Scientist: The target is a DinB-like domain-containing protein from Bacteroidota.
Target sequence: MTEIEMLSKQTHDTYQWIYNLIDSIPEEKWNETPEVLESNVTWQVGHLIISIYYHSILVVKGHQKDVLKLVPIKKYSDLYTFYSSPRNSTGKFSLRELKNHLDIIVKKSIEIINSLAPEELKNELVPGKVEHPVAKTKFEAIDWNIKHTMWHCGQLASLKRILGNPYQFEIKKVEKM
Starting binder sequence: MWKEVYRLGSGLSPKSLKKMIEIVRKILKKAPNVSLSRVRYEIKFAFDLDEDLSIDNAGNLDEILKAIIKALR

Predicted structure:
């Protein structure tokens, strides 16, 4: 397995975890914001859209005009940051829009990773106005994207548990008196 | 303290400096004890995603961010 094949597989598998988690949480609960987490499913999806664009698309191949025509990246960068208020981002996009934008972003991400020659992985990131805060090479940015995405999948799993969709592998006690 | 912010940030466009102050304010509200390095990361993230924003002429970004944090605390 080449490095590109490995990164592509790990990235794809990570994106499947996003879908497994969000598809298992009822849409009517996506905006519920448990105080203990100070987050909601809508915010997590919006944040993943912008983070996947940044770490696996922008810093690897630059801004993608076809994506920018379909996904309002500036609006996502204003709404779904670490310091945003999840409740304030409620209703800014429909759930259908969020899912469609996520689909566009994850497909472009995989396309870009698969387009790279193995030699390109050691190259510096696309020159920008500021240095990437974590990664120096395209490999490191794509690797960070996998880790960061799974970090948020963990938060989605916590949301799923709190919102009343716990993992249920045994029903041991049906007590009657 | 705002005079120092505007002096240090004079190389930034008004839009970029205003956005930077807004972001730092939101970060401090969410995480009052945040490190400078985390603030810098969030500024870089936001500015790379918005083509209308730039820190190219900022000079010393860390000194600008320190001044903003001090003015907001």
């Amino acid at each position: 397995m080449t490095e590109i094949e490995m990164l592509s597989k790990q990235t794809h598998d990570t994106y499947q975890w996003i879908y497994n988690l969000i598809d298992s949480i009822p849409e009517e609960k996506w905006n519920e914001t448990p105080e203990v987490l100070e987050s909601n499913v809508t915010w997590q999806v919006g944040h993943l859209i912008i983070s996947i664009y940044y770490h696996s698309i922008l810093v690897v191949k630059g801004h993608q005009k076809d994506v920018l025509k379909l996904v309002p990246i500036k609006k996502y960068s204003d709404l779904y940051t670490f310091y945003s208020s999840p409740r304030n981002s409620t209703g800014k996009f429909s759930l259908r829009e969020l899912k469609n934008h996520l689909d566009i972003i994850v497909k472009k991400s995989i396309e870009i990773i698969n387009s790279l020659a193995p030699e390109e992985l050691k190259n510096e990131l696309v020159p920008g106005k500021v240095e990437h805060p974590v990664a120096k090479t395209k490999f490191e940015a794509i690797d960070w994207n996998i880790k960061h995405t799974m970090w948020h999948c963990g938060q989605l799993a916590s949301l799923k548990r709190i919102l009343g969709n716990p993992y249920q592998f045994e029903i041991k006690k049906v007590e009657k008196m | 303290m705002w005079k120092e912010v505007y002096r240090l940030g004079s190389g930034l466009s008004p839009k970029s400096l205003k956005k930077m102050i807004e972001i730092v304010r939101k970060i401090l509200k969410k995480a009052p004890n945040v490190s400078l390095s985390r603030v810098r990361y969030e500024i870089k993230f936001a500015f790379d995603l918005d083509e209308d924003l730039s820190i190219d002429n900022a000079g010393n970004l860390d000194e600008i961010l320190k001044a903003i944090i001090k003015a907001l605390r």
All the structures and outcomes discussed here come from computation, not from measurement. Take V34A + K44A on the starting binder: would the pair help or hurt the interaction with the target?

Colleague: Help, by prediction, and plainly, so both replacements are carried forward. V34 sits in a binder loop and touches nothing steadily on the target, before or after. K44, on helix 3, rests against the target's V130, and A44 still does. Elsewhere, the binder's A31 now packs against the target's F82, while Y41 gains a hydrogen bond to H55 and contact with V134. Perhaps a small, uncharged side chain suits greasy V130 better than lysine, though the step doesn't separate the two replacements.

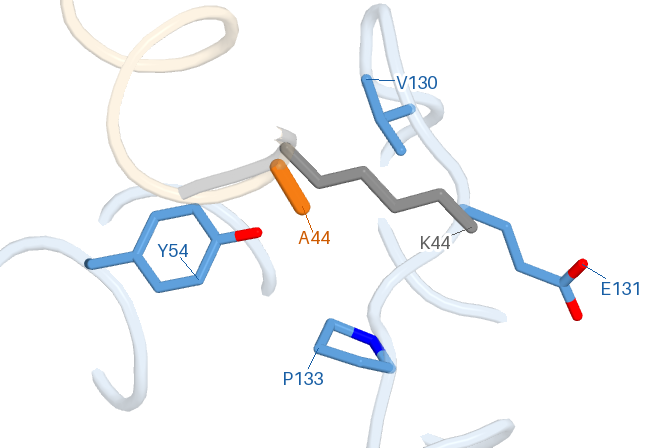
K44A in close-up, with the old side chain in gray, the new one in orange and the target's Y54, V130, E131 and P133 in blue. Each close-up shows one of several predicted models, with close polar atoms joined by dashes; the text goes by what most predictions agree on, which may be fewer bonds.

Scientist: On that new incumbent, is D48S + I55S + A71E an upgrade?

Colleague: Yes, a predicted upgrade, and it becomes the incumbent. D48, on helix 3, hydrogen-bonds to the target's Y54 and, through its side chain, to the backbone of K129 and V130. S48 keeps only packing against Y54. In the loop, I55 lies against K129 and V130, whereas S55's side chain hydrogen-bonds to K129's backbone. A71, on helix 4, is away from the target, and so is E71. The binder's Y41 also picks up W144. Still, contacts are lost as well as gained, so they don't clearly explain the improvement.

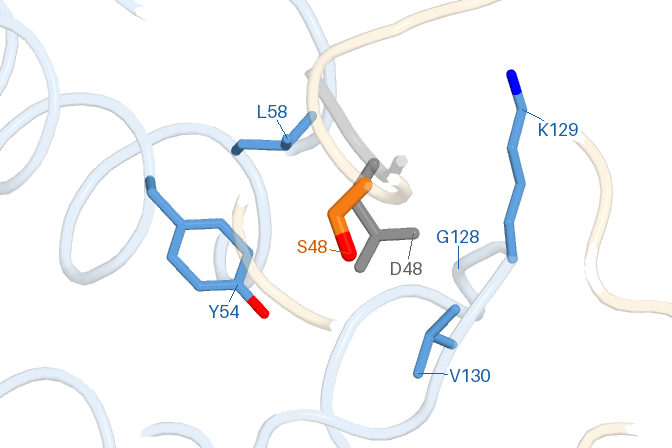
D48S in close-up, with the target's Y54, L58, G128, K129 and V130.

Scientist: Next, I27P + A58R. Is the binder likely to become stickier toward the target?

Colleague: No, it is likely far less sticky, and the incumbent stays. I27, on helix 2, packs against the target's Y83, and A58, in a loop, sits just within reach of K129. With both replaced, the model no longer settles on a trustworthy arrangement, so there are no new contacts to read. Proline tends to break helices, which may be what undoes helix 2, but A58R came along too and can't be cleared.

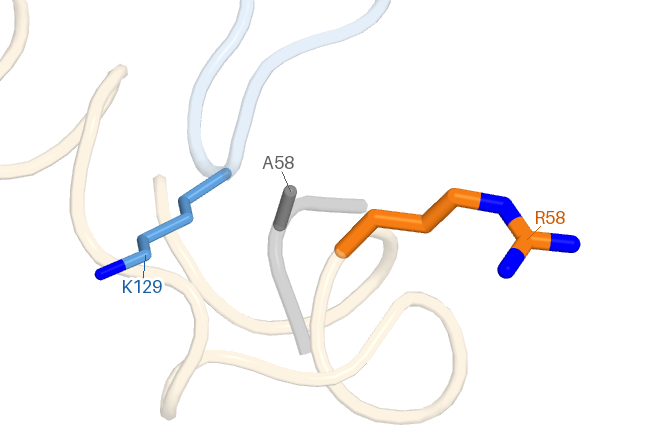
A58R laid onto the earlier design's pose, with the target's K129.

Scientist: True or false: R38D + A44R would cost the incumbent some of its binding to the target.

Colleague: True; a large loss of binding is predicted, so neither is kept. R38, on helix 3, lies against the target's F82. A44, on the same helix, touches V130 and P133. After the change, no dependable pose emerges. One plausible reason is that arginine puts bulk and charge where a small alanine meets two nonpolar residues. R38D, which reverses a charge, may share the blame.

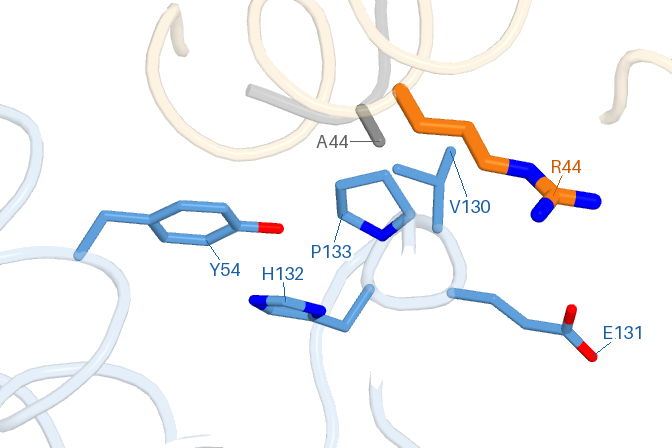
A44R in close-up, with the target's Y54, V130, E131, H132 and P133.

Scientist: Would S55A + L61F help or hurt?

Colleague: Neither, really; the prediction is about level, and the incumbent is left unchanged. S55 loses its side-chain hydrogen bond to K129's backbone, and A55 merely sits near K129 and V130. On helix 4, L61 is only marginally in contact with the target's V130, while F61 packs firmly against it. Nearby, I27 gains F82 as A31 loses it. A lost hydrogen bond and a gained greasy contact may simply offset each other.

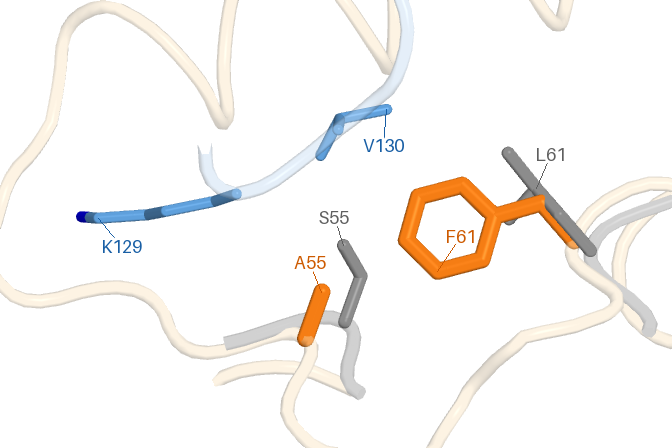
S55A and L61F in close-up, with the target's K129 and V130.

Scientist: Is D50Q + D52E + S54G an upgrade?

Colleague: No, a predicted downgrade, so the incumbent stands. All three sit in one binder loop. D50 forms a salt bridge with the target's K74, and its backbone hydrogen-bonds to K129. Q50 gives up both and hydrogen-bonds to S77 instead. D52 hovers near K129, and E52 loses even that. S54 has no steady contact, but G54's backbone hydrogen-bonds to K129. On helix 3, E42 loses Y83, A44 loses V130 and L49 loses Y53. The broken salt bridge is a tempting explanation, but this step can't isolate it.

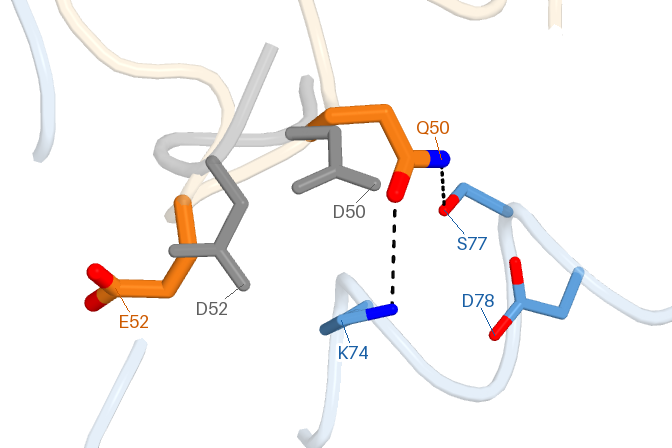
D50Q and D52E in close-up, with the target's K74, S77 and D78.

Scientist: What about A31M + Y41W + D50Y? Stickier or not?

Colleague: Likely much less sticky, so the incumbent holds. Y41, on helix 3, hydrogen-bonds to the target's H55 and W144 and packs against P133, V134 and W144. W41 keeps P133 and W144 but loses both hydrogen bonds and V134. In the loops, M31 still covers F82 as A31 did, while Y50 rests on K74 without D50's salt bridge or its backbone bond to K129. The missing hydrogen bonds at 41 look like a likely cause, though not a proven one.

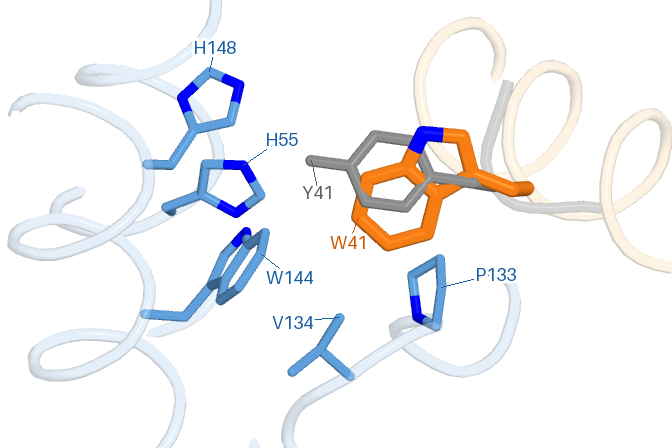
Y41W in close-up, with the target's H55, P133, V134, W144 and H148.

Scientist: True or false: M1D + D50Q + A58F would cost the incumbent some of its binding.

Colleague: False; it is predicted to gain binding, and all three replacements are carried forward. M1, at the start of the chain, touches nothing, and neither does D1. D50 again gives up its salt bridge with K74 and its backbone bond to K129, leaving Q50 only close to K74. A58 had little contact, but F58 packs against the target's K129 and V130, and the binder's L53 joins in on K129. E42 loses Y83, A44 loses V130 and E51 loses a backbone bond to K129. The large aromatic at 58 may outweigh those losses. D50Q now appears in both a weaker set and a stronger one, so losing that salt bridge needn't be ruinous.

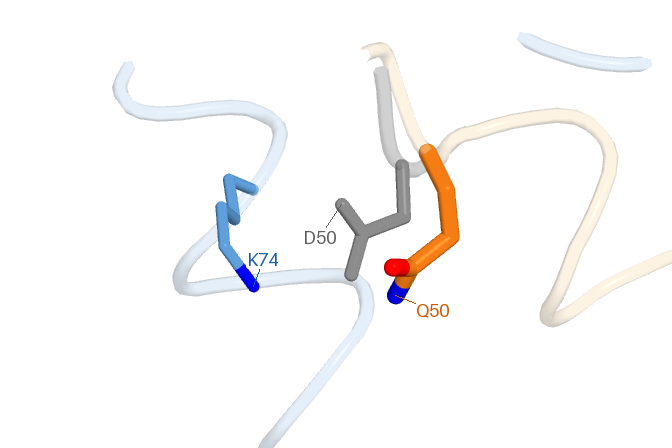
D50Q in close-up, with the target's K74.

Scientist: On this incumbent, would K26I + L61T help or hurt?

Colleague: Hurt, and badly, according to the prediction; neither is kept. K26, on helix 2, packs against the target's Y83, and I26 does too. L61, on helix 4, has only slight contact with V130, as does T61. I27 loses Y83, yet F45 gains T81, A46 gains Y83 and Q50 hydrogen-bonds to D78. Those contacts don't account for so large a drop.

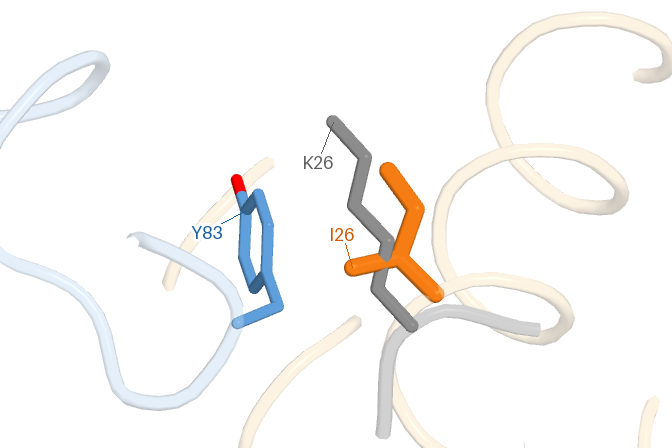
K26I in close-up, with the target's Y83.

Scientist: Is I23L + Y41D + S54K an upgrade?

Colleague: No, a steep predicted downgrade, and the incumbent remains. I23, on helix 2, packs against Y83. Y41 still has its hydrogen bonds to H55 and W144 and its packing on P133, V134 and W144. S54, in the loop, lies near K129. The changed binder gives no reliable pose. Aspartate is small and charged, so it probably can't replace an aromatic ring among those target residues, but the other two replacements aren't ruled out.

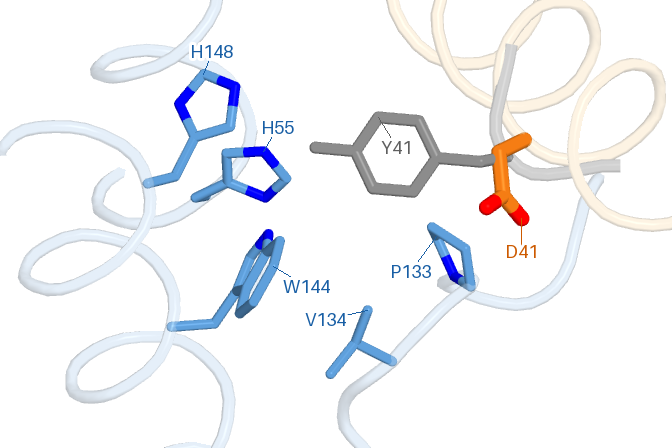
Y41D in close-up, with the target's H55, P133, V134, W144 and H148.

Scientist: And E42K + F45W + F58S: likely stickier?

Colleague: No, likely far less sticky, so all three are dropped. On helix 3, E42 packs against the target's F82, and F45 against H47, I50, S51 and Y54. F58, in the loop, covers K129 and V130. No convincing pose survives the change. Tryptophan may be too bulky where F45 already meets four residues, but the step changes three contacting positions at once.

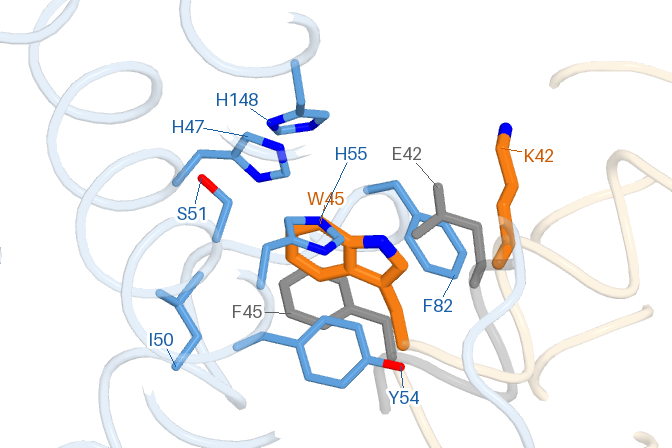
F45W and E42K in close-up, with the target's H47, I50, S51, Y54, H55, F82 and H148.

Scientist: True or false: I23Y + A31S would cost the incumbent some binding.

Colleague: True; a plain loss is predicted, and the incumbent is unchanged. Y23 still packs against the target's Y83, as I23 did. In the loop before helix 3, A31 packs against F82, but S31 only comes near it. Serine's polarity may suit that aromatic less well than alanine does.

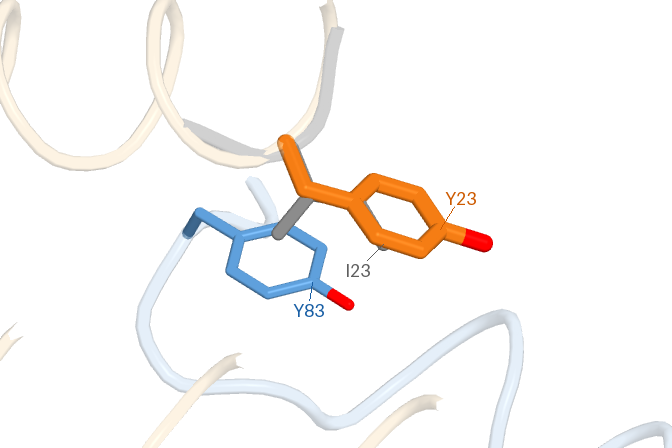
I23Y in close-up, with the target's Y83.

Scientist: Would K30Q + A31G + Y41L help or hurt?

Colleague: Hurt, by a wide predicted margin; the incumbent stays. K30, on helix 2, packs against F82, and its side chain hydrogen-bonds to F82's backbone. Q30 keeps only the packing. G31 loses F82 altogether. L41 holds on to P133 but loses V134, W144 and both hydrogen bonds. I27 also loses Y83, and F58 loses K129, while F45 gains T81. Leucine is greasy but can't hydrogen-bond through its side chain, which may matter at 41.

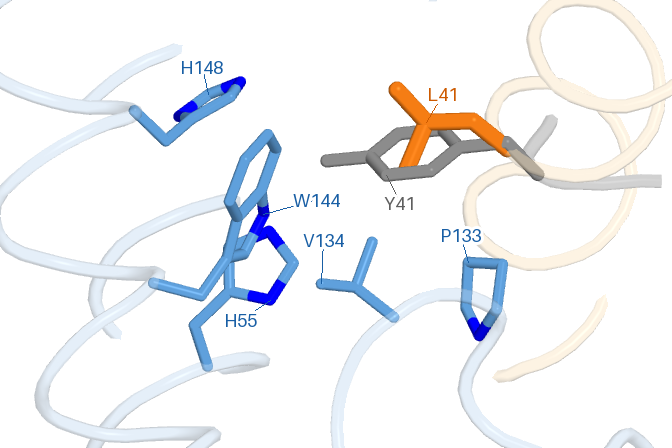
Y41L in close-up, with the target's H55, P133, V134, W144 and H148.

Scientist: Is A31S + S48E an upgrade?

Colleague: No, a predicted downgrade, so both are left out. S31 has no steady contact, where A31 had F82. S48 hydrogen-bonds to the target's Y54 in this incumbent. E48 loses that bond but packs against Y54, G128, K129 and V130, and its side chain hydrogen-bonds to the backbone of K129 and V130. E42 regains Y83, F47's backbone bonds to K129 and L49 reaches I73, while L53 loses K129. More contacts, then, yet a weaker prediction. The lost greasy contact at 31 may contribute, but the contacts don't settle it.

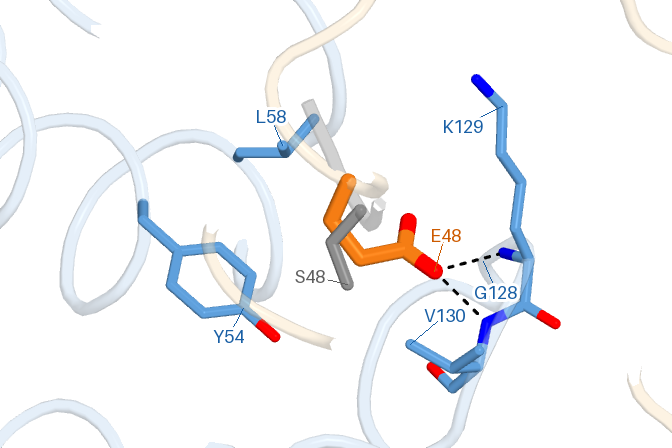
S48E in close-up, with the target's Y54, L58, G128, K129 and V130.

Scientist: K30L + R38M + D56W: stickier toward the target?

Colleague: No, likely far less sticky, and the incumbent keeps its place. K30 and R38, on helices 2 and 3, both pack against F82, and K30's side chain also bonds to F82's backbone. D56, in the loop, offers a backbone hydrogen bond to K129. The replacements leave no pose worth trusting. Leucine can't make K30's side-chain hydrogen bond, which may be part of the trouble.

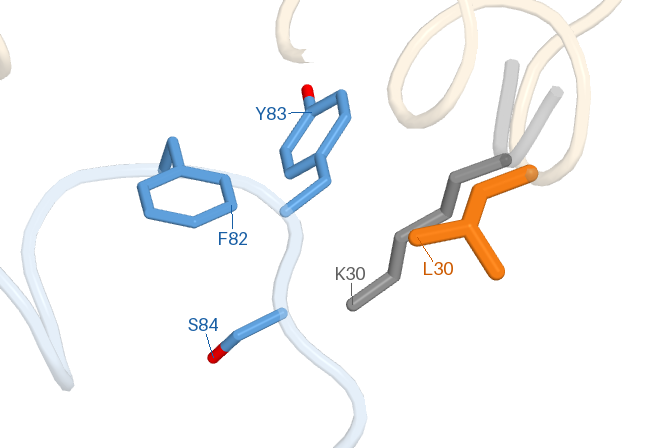
K30L in close-up, with the target's F82, Y83 and S84.

Scientist: So which design comes out on top, and what does it carry?

Colleague: The one that took in M1D + D50Q + A58F, on top of V34A + K44A and D48S + I55S + A71E. It is predicted to be far better than the start.
Final binder sequence: DWKEVYRLGSGLSPKSLKKMIEIVRKILKKAPNASLSRVRYEIAFAFSLQEDLSSDNFGNLDEILKAIIKELR

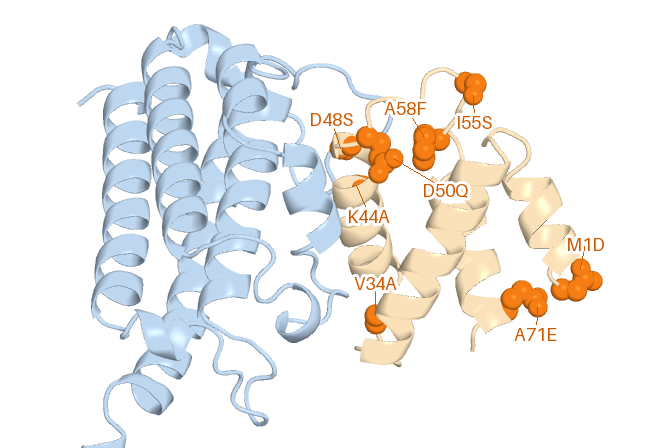
The whole final complex, with the target in pale blue, the binder in pale orange and the side chains that differ from the start as orange spheres.

Scientist: What does this target want from a binder, then?

Colleague: The predictions favor a tyrosine at 41, which both packs and hydrogen-bonds around H55, P133, V134 and W144; tryptophan, aspartate and leucine all appear in much weaker sets. They favor phenylalanine at 45 against the target's H47, I50, S51 and Y54, and an aromatic at 58 over K129 and V130. Position 44 should stay small and uncharged, and serine does well at 48 beside Y54. Around F82, keep alanine at 31, lysine at 30 and arginine at 38. Against Y83, keep I23, K26 and I27, and avoid proline in that helix. Position 50 remains open: glutamine appears in both a better and a worse set. Nearly all these replacements were tested in company, so these are leanings rather than rules, and whether any of the designs really binds is unknown.